A Minibinder Against a Putative Helix-Turn-Helix Regulator

The target is a putative HTH-type transcriptional regulator from Actinomycetes, possibly a single domain of the protein. Its site is a largely helical surface where nonpolar side chains lie among polar and basic ones.

Target sequence: MAEEQAPEPTGDKLLKVLTALGNPHRMRIVAALTVRRNYVSALAREIGMGRPLLHMHLKLLEGAGLVVGSLEVADDGKTVKYFEMAPFRYELTPEAIHEAVRTLTDTREGRAKADGAKDTTDAADATDTTDTTKEESK

Starting binder, 73 residues: DLLDGYYLFIVLYDPDYDDANIYQFSFRDGIAYIYYNNEEIAKVSSEEALKRAEKILEENKGKYEAHIFLEQQ

All structures and effects on binding described here come from computational prediction, not from experiment.

The starting binder presents three strands to the site. F9 and V11 of strand 1 and I22 of strand 2 gather around target P52, while V11, Y13 and the strand 5 residues H67 and F69 cover target M56. At the edges, binder Y13 and D18 hydrogen-bond to target N23, and binder E71 pairs with target R51. Each mutant is made from, and compared with, the best design so far, called the reference. Changes are always in the binder, and the residues they contact are the target's.

The first mutant, D16→N/E65→S, removes negative charges from a loop and from strand 5, neither in steady contact with the target. It leaves predicted binding essentially unchanged, and the reference stays. The binder adopts a different pose, with N16 grazing R111 and S65 grazing D122, contacts probably too light to matter.

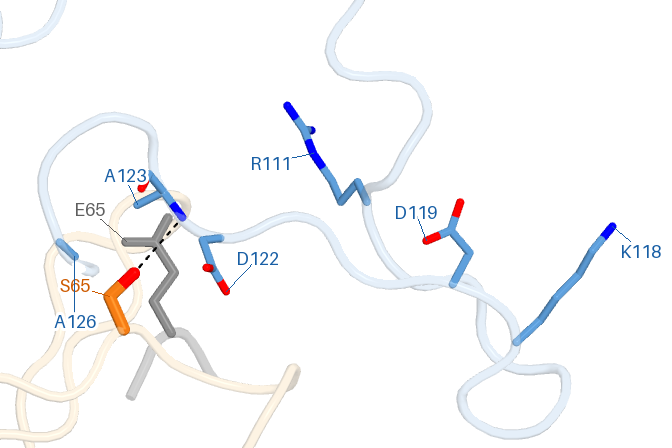
E65→S near target R111, D119 and D122, with the old side chain gray, the new one orange and target residues blue. Here and below, any dashes link polar atoms that lie close in one sampled model; the text counts only contacts that most of the models share.

D18→R reverses the charge of the strand 2 residue that hydrogen-bonds to N23. For this binder, the change is predicted to hinder binding severely, and no reliable pose emerges. A long cation probably cannot replace a short hydrogen-bond acceptor, particularly with target R26 in the same region.

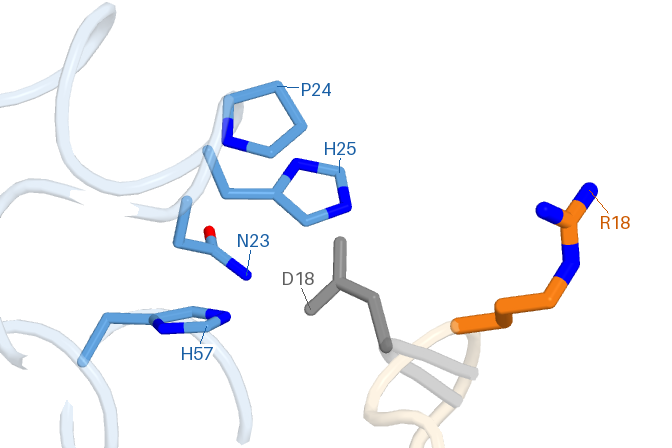
D18→R, overlaid on the reference pose, beside target N23, P24 and H25.

D16→E/E65→N again alters two positions without a steady partner. The mutant shows about the same computed binding and is set aside. Neither new residue engages the target. As the pose shifts, binder H67 gains contact with K59 and H55, hydrogen-bonding to the latter, while F69 leaves M56, so gains and losses may cancel.

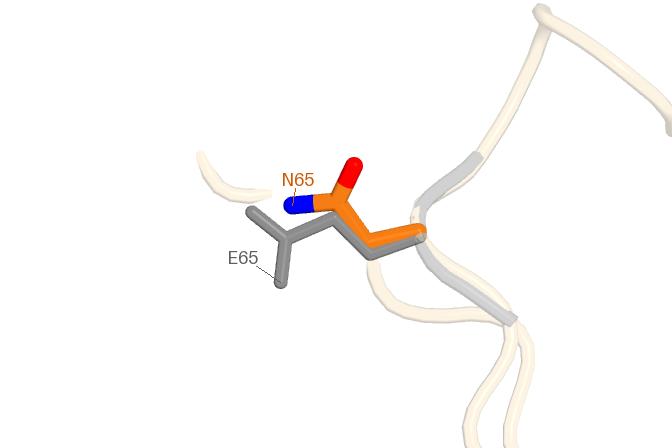
E65→N, with the old binder overlaid on the new pose and no target residue close enough to draw.

Y7→V/D18→W replaces a strand 1 tyrosine that brushes R51 and the aspartate bonded to N23. Against the reference, this mutant is predicted to be much the weaker binder. Its placement is uncertain. A bulky indole in place of a small carboxylate is a likely cause, though Y7→V may contribute.

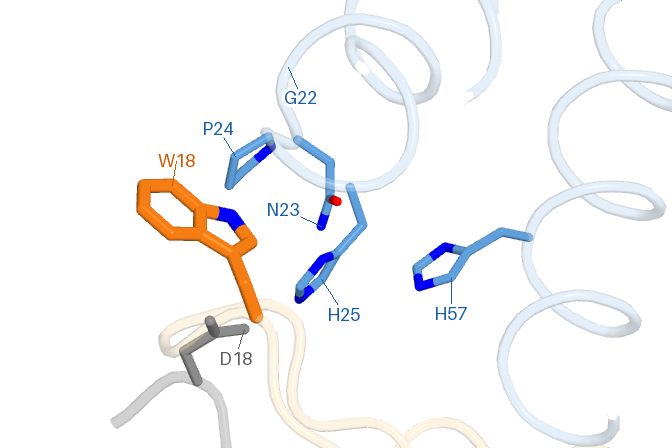
D18→W beside target G22, N23, P24 and H25.

I22→L/F69→Y alters the residue resting on P52 and the ring lying against H55, M56 and K59. Predicted affinity is far lower, and the complex has no dependable arrangement. Both changes look conservative, but moving a branch point or burying a hydroxyl could each upset close packing.

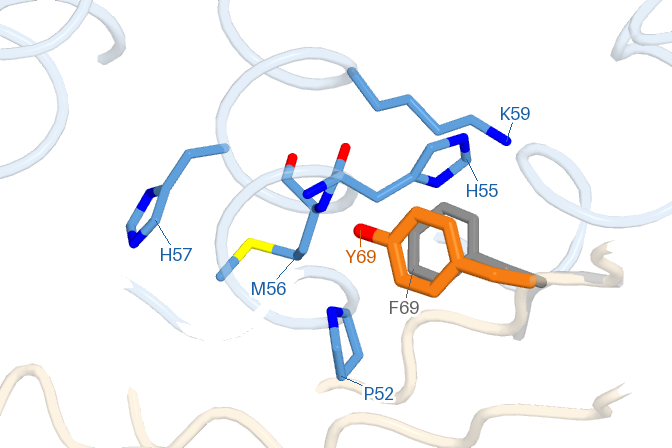
F69→Y, overlaid on the reference pose, near target H55, M56 and K59.

V11→L/D18→S enlarges the valine touching P52 and M56 and trims the partner of N23. The pair weakens predicted binding, leaving the pose unresolved. Serine lacks the charge and reach of aspartate, and leucine may crowd the center of the interface.

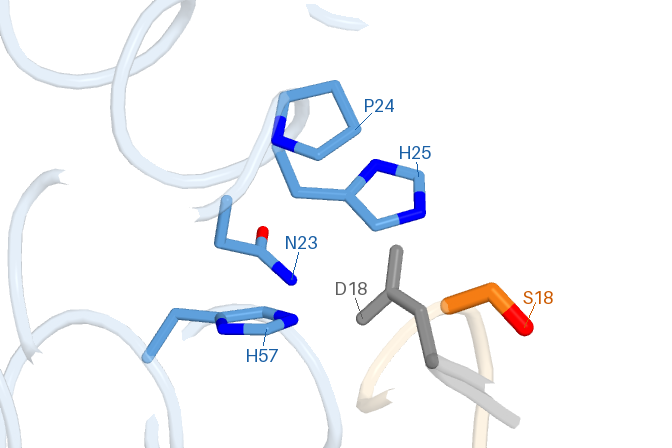
D18→S, overlaid on the reference pose, near target N23 and H25.

F9→Y/E71→K adds a hydroxyl to the ring on P52 and reverses the charge paired with R51. For this binder, the combination is expected to hinder binding greatly. No trustworthy complex is obtained. Lysine facing arginine would turn attraction into repulsion, although the tyrosine's share is unknown.

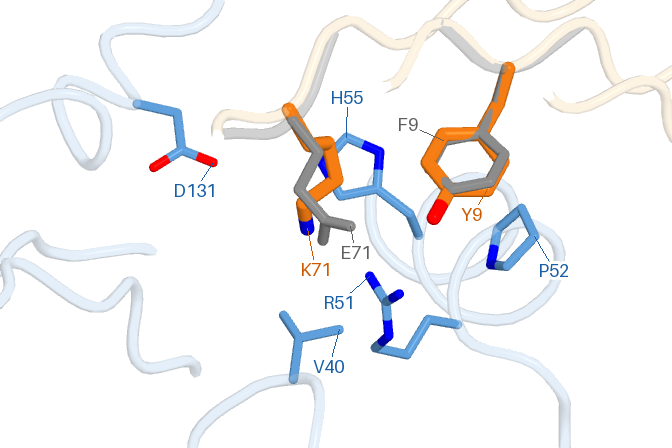
F9→Y/E71→K, overlaid on the reference pose, near target R51, P52 and H55.

F9→T/Y13→L replaces two aromatics on strand 1, one on P52, the other against M56 and H57 and hydrogen-bonded to N23. The mutant shows sharply reduced binding in the prediction, with no settled pose. The smaller side chains probably leave much of the nonpolar patch uncovered.

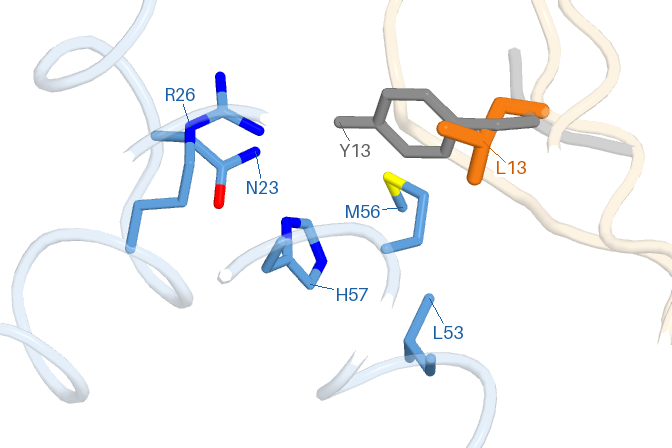
Y13→L, overlaid on the reference pose, near target N23, L53, M56 and H57.

V11→I/D18→S tries another larger residue over P52 and M56, again with serine replacing the partner of N23. This mutant is probably a weaker binder than the reference, and its position is unclear. Its resemblance to V11→L/D18→S points toward the shared serine, but position 11 may also dislike extra bulk.

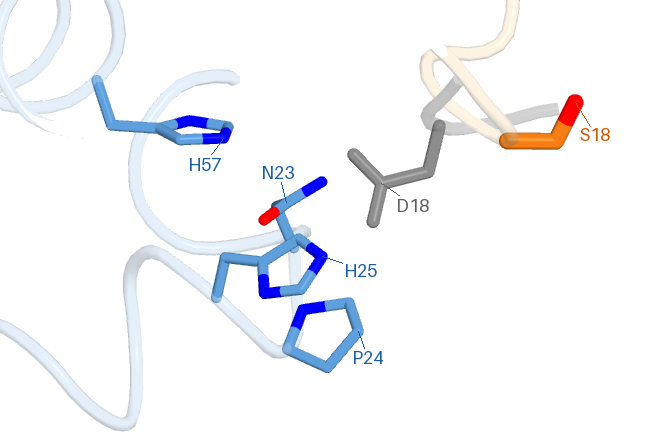
D18→S, overlaid on the reference pose, with target N23, P24, H25 and H57.

D16→E/K63→R preserves the charges of two loop residues that have no steady contacts. Computed affinity is similar, so the reference is retained. In a shifted pose, E16 forms a salt bridge with R111 and R63 another with E135. Both partners lie in the target's polar, probably flexible tail, where exposed ion pairs may be worth little.

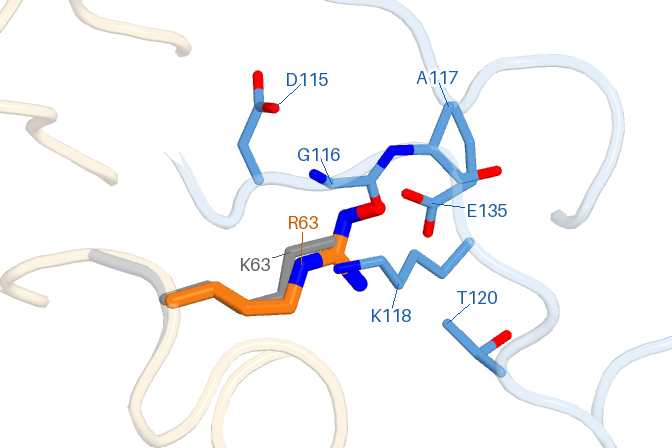
K63→R, with the old binder overlaid on the new pose, near target K118 and E135.

I22→L/Y64→D changes the isoleucine on P52 and a loop tyrosine that does not steadily touch the target. It weakens modelled binding, and no pose is well supported. Leucine at 22 has now appeared in two weaker mutants, but Y64→D could also act by disturbing the binder's fold.

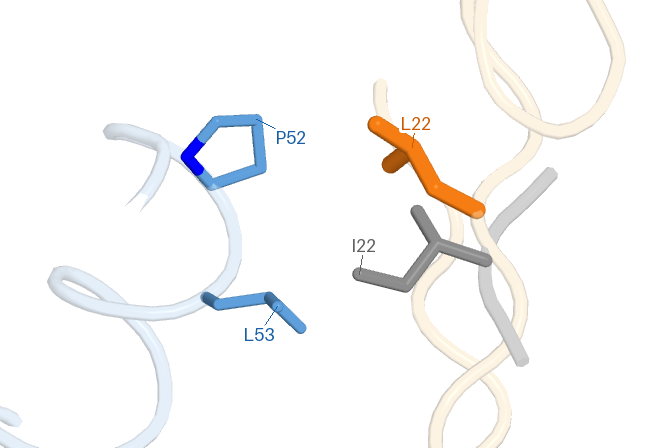
I22→L beside target P52 and L53.

Y64→A/I68→M alters that loop tyrosine and a strand 5 isoleucine, neither a steady contact. For this binder, the pair is predicted to hinder binding badly, and the docking becomes uncertain. Interface contacts do not explain this; the two residues may support the sheet that carries H67 and F69.

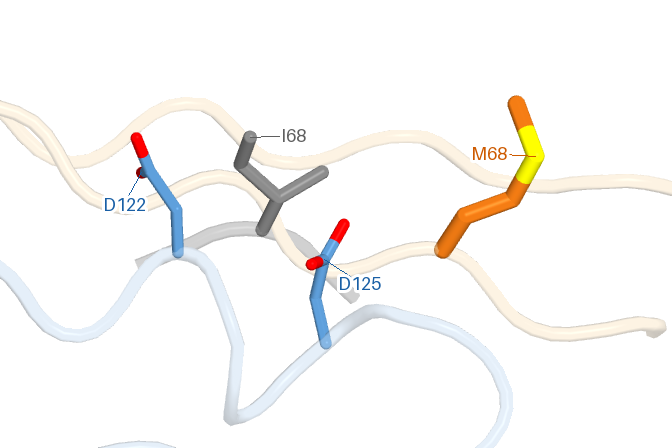
I68→M, overlaid on the reference pose, near target D122 and D125.

P15→V/I68→Y replaces a loop proline and the same isoleucine, both without steady partners. The mutant shows reduced predicted binding. V15 finds no partner and Y68 only skims T129, but the pose moves: binder V11 and Y13 reach L53, D18 trades its N23 hydrogen bond for contact with H25, and F69 leaves M56. The new packing apparently fails to repay these losses.

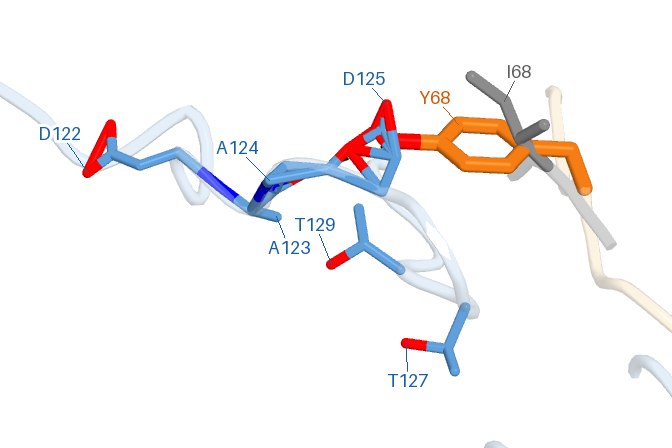
I68→Y near target D122, D125 and T129.

D18→W/Y64→E replaces the partner of N23 and the noncontacting loop tyrosine. Relative to the reference, the mutant is expected to be a far weaker binder, and it cannot be placed with assurance. Both mutants carrying W18 fare very poorly, consistent with a need for aspartate, though Y64→E may add to the loss.

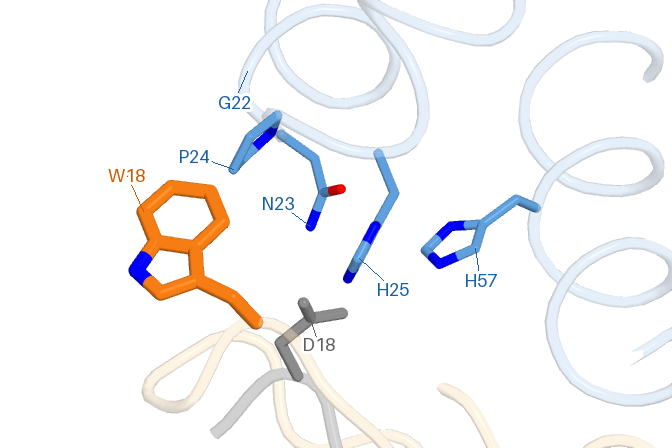
D18→W near target N23, H25 and H57.

F69→L/E71→R removes the ring against H55, M56 and K59 and the carboxylate paired with R51. Predicted affinity is lower, with no clear binding mode. As with lysine, a cation at 71 would face R51, and leucine offers less flat surface than phenylalanine; either could be responsible.

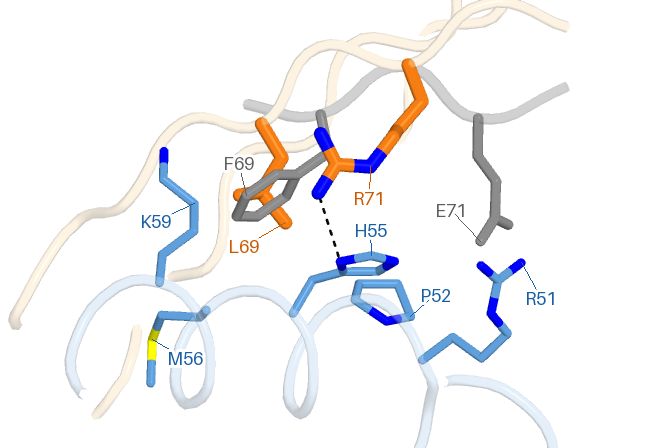
F69→L/E71→R near target R51, H55, M56 and K59.

H67→F replaces the strand 5 histidine that lies against M56 and L60. It strengthens predicted binding, and the mutant becomes the reference. F67 keeps both contacts and adds K59, while the pose shifts and binder Y13 loses its hydrogen bond to N23. A nonpolar ring probably suits methionine, leucine and the aliphatic stem of lysine better than imidazole does.

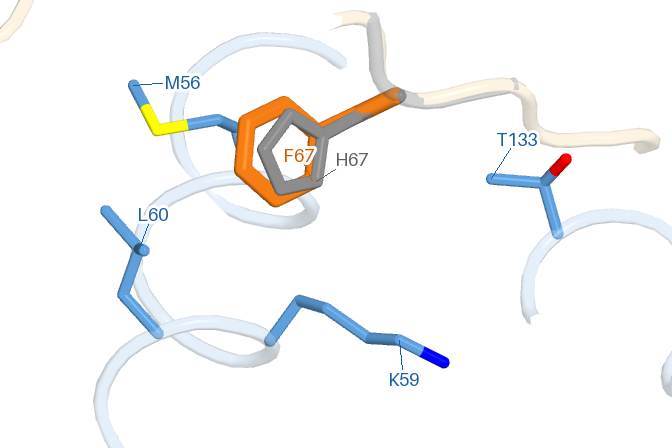
H67→F, with the old binder overlaid on the new pose, near target M56, K59 and L60.

D16→E/Y17→V alters neighboring loop residues. In the current reference D16 forms a salt bridge with R111, and Y17 has no steady contact. For this binder, the pair is predicted to help binding, and both changes are carried forward. The pose shifts, yet neither new residue holds a steady contact, so the gain is unexplained. D16→E appeared in two neutral mutants, which hints at Y17→V without isolating it.

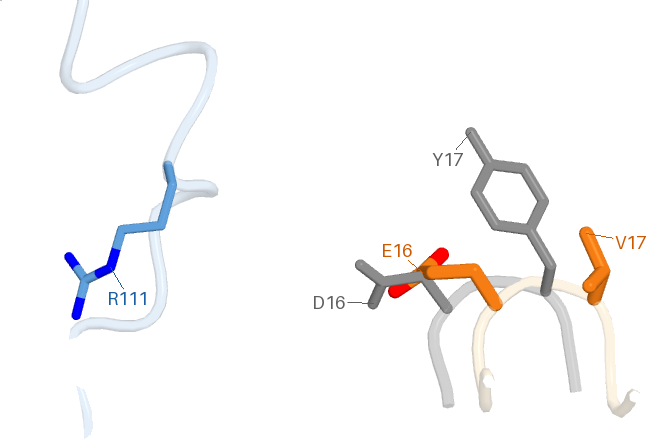
D16→E/Y17→V near target R111.

D18→E lengthens the partner of N23 by one methylene. The mutant shows reduced computed binding and is dropped. E18 still hydrogen-bonds to N23, but from a shifted pose. With charge and bond both preserved, the likely lesson is that side-chain length matters here too.

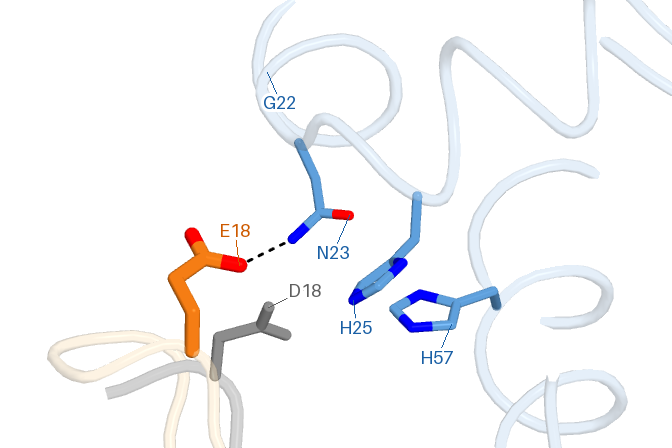
D18→E beside target G22, N23 and H25.

F9→W/Q24→E enlarges the ring on P52 and puts a charge at a strand 2 position with no steady contact. This mutant is probably a stronger binder than the reference, and replaces it. W9 spans R51, P52 and H55, while E24 finds no steady partner. In the adjusted pose, binder D18 packs against N23 and forms a salt bridge with R26, I22 reaches L53, and F67 loses L60. The broader indole is the plausible source of the gain, though the added negative charge may also suit this basic site.

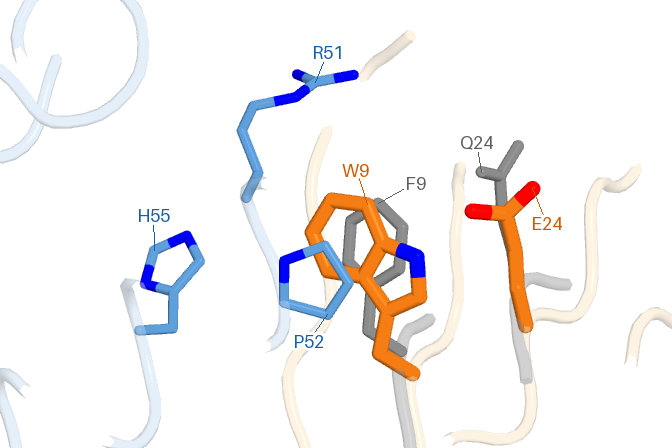
F9→W/Q24→E near target R51, P52 and H55.

This last reference is the best design overall, carrying F9→W/D16→E/Y17→V/Q24→E/H67→F. It is predicted to bind far better than the starting binder, with a well-defined modelled interface.

Final binder: DLLDGYYLWIVLYDPEVDDANIYEFSFRDGIAYIYYNNEEIAKVSSEEALKRAEKILEENKGKYEAFIFLEQQ

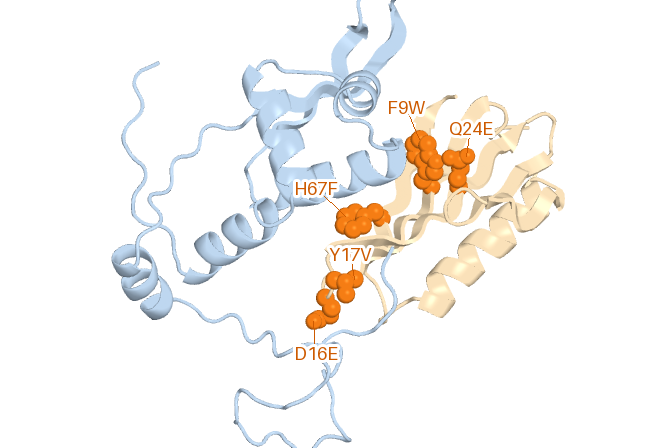
The final complex, with the target pale blue, the binder pale orange and the side chains that differ from the start as orange spheres.

For this target, the predictions favor a nonpolar, aromatic-rich sheet over P52 and M56. Binder position 9 takes a broad ring, with tryptophan covering R51, P52 and H55 and Y7 also resting on R51. Compact, branched V11 and I22 cover P52 and extend to M56 and L53, respectively. Y13 lies on M56 and L60, and phenylalanines at 67 and 69 cover M56 and K59, the latter reaching H55 as well.

At the edges, the predictions favor acids: aspartate specifically at 18 for target N23 and R26, and glutamate at 71 for R51 and H55. They argue against cations at either position, against other replacements for D18, and against shrinking the aromatics. Changes to V11, I22, Y64 and I68 also call for caution, although these are tested only in pairs. Contacts with the target's tail, such as the final hydrogen bond from binder E16 to the R111 backbone, come and go between models and appear to count for little.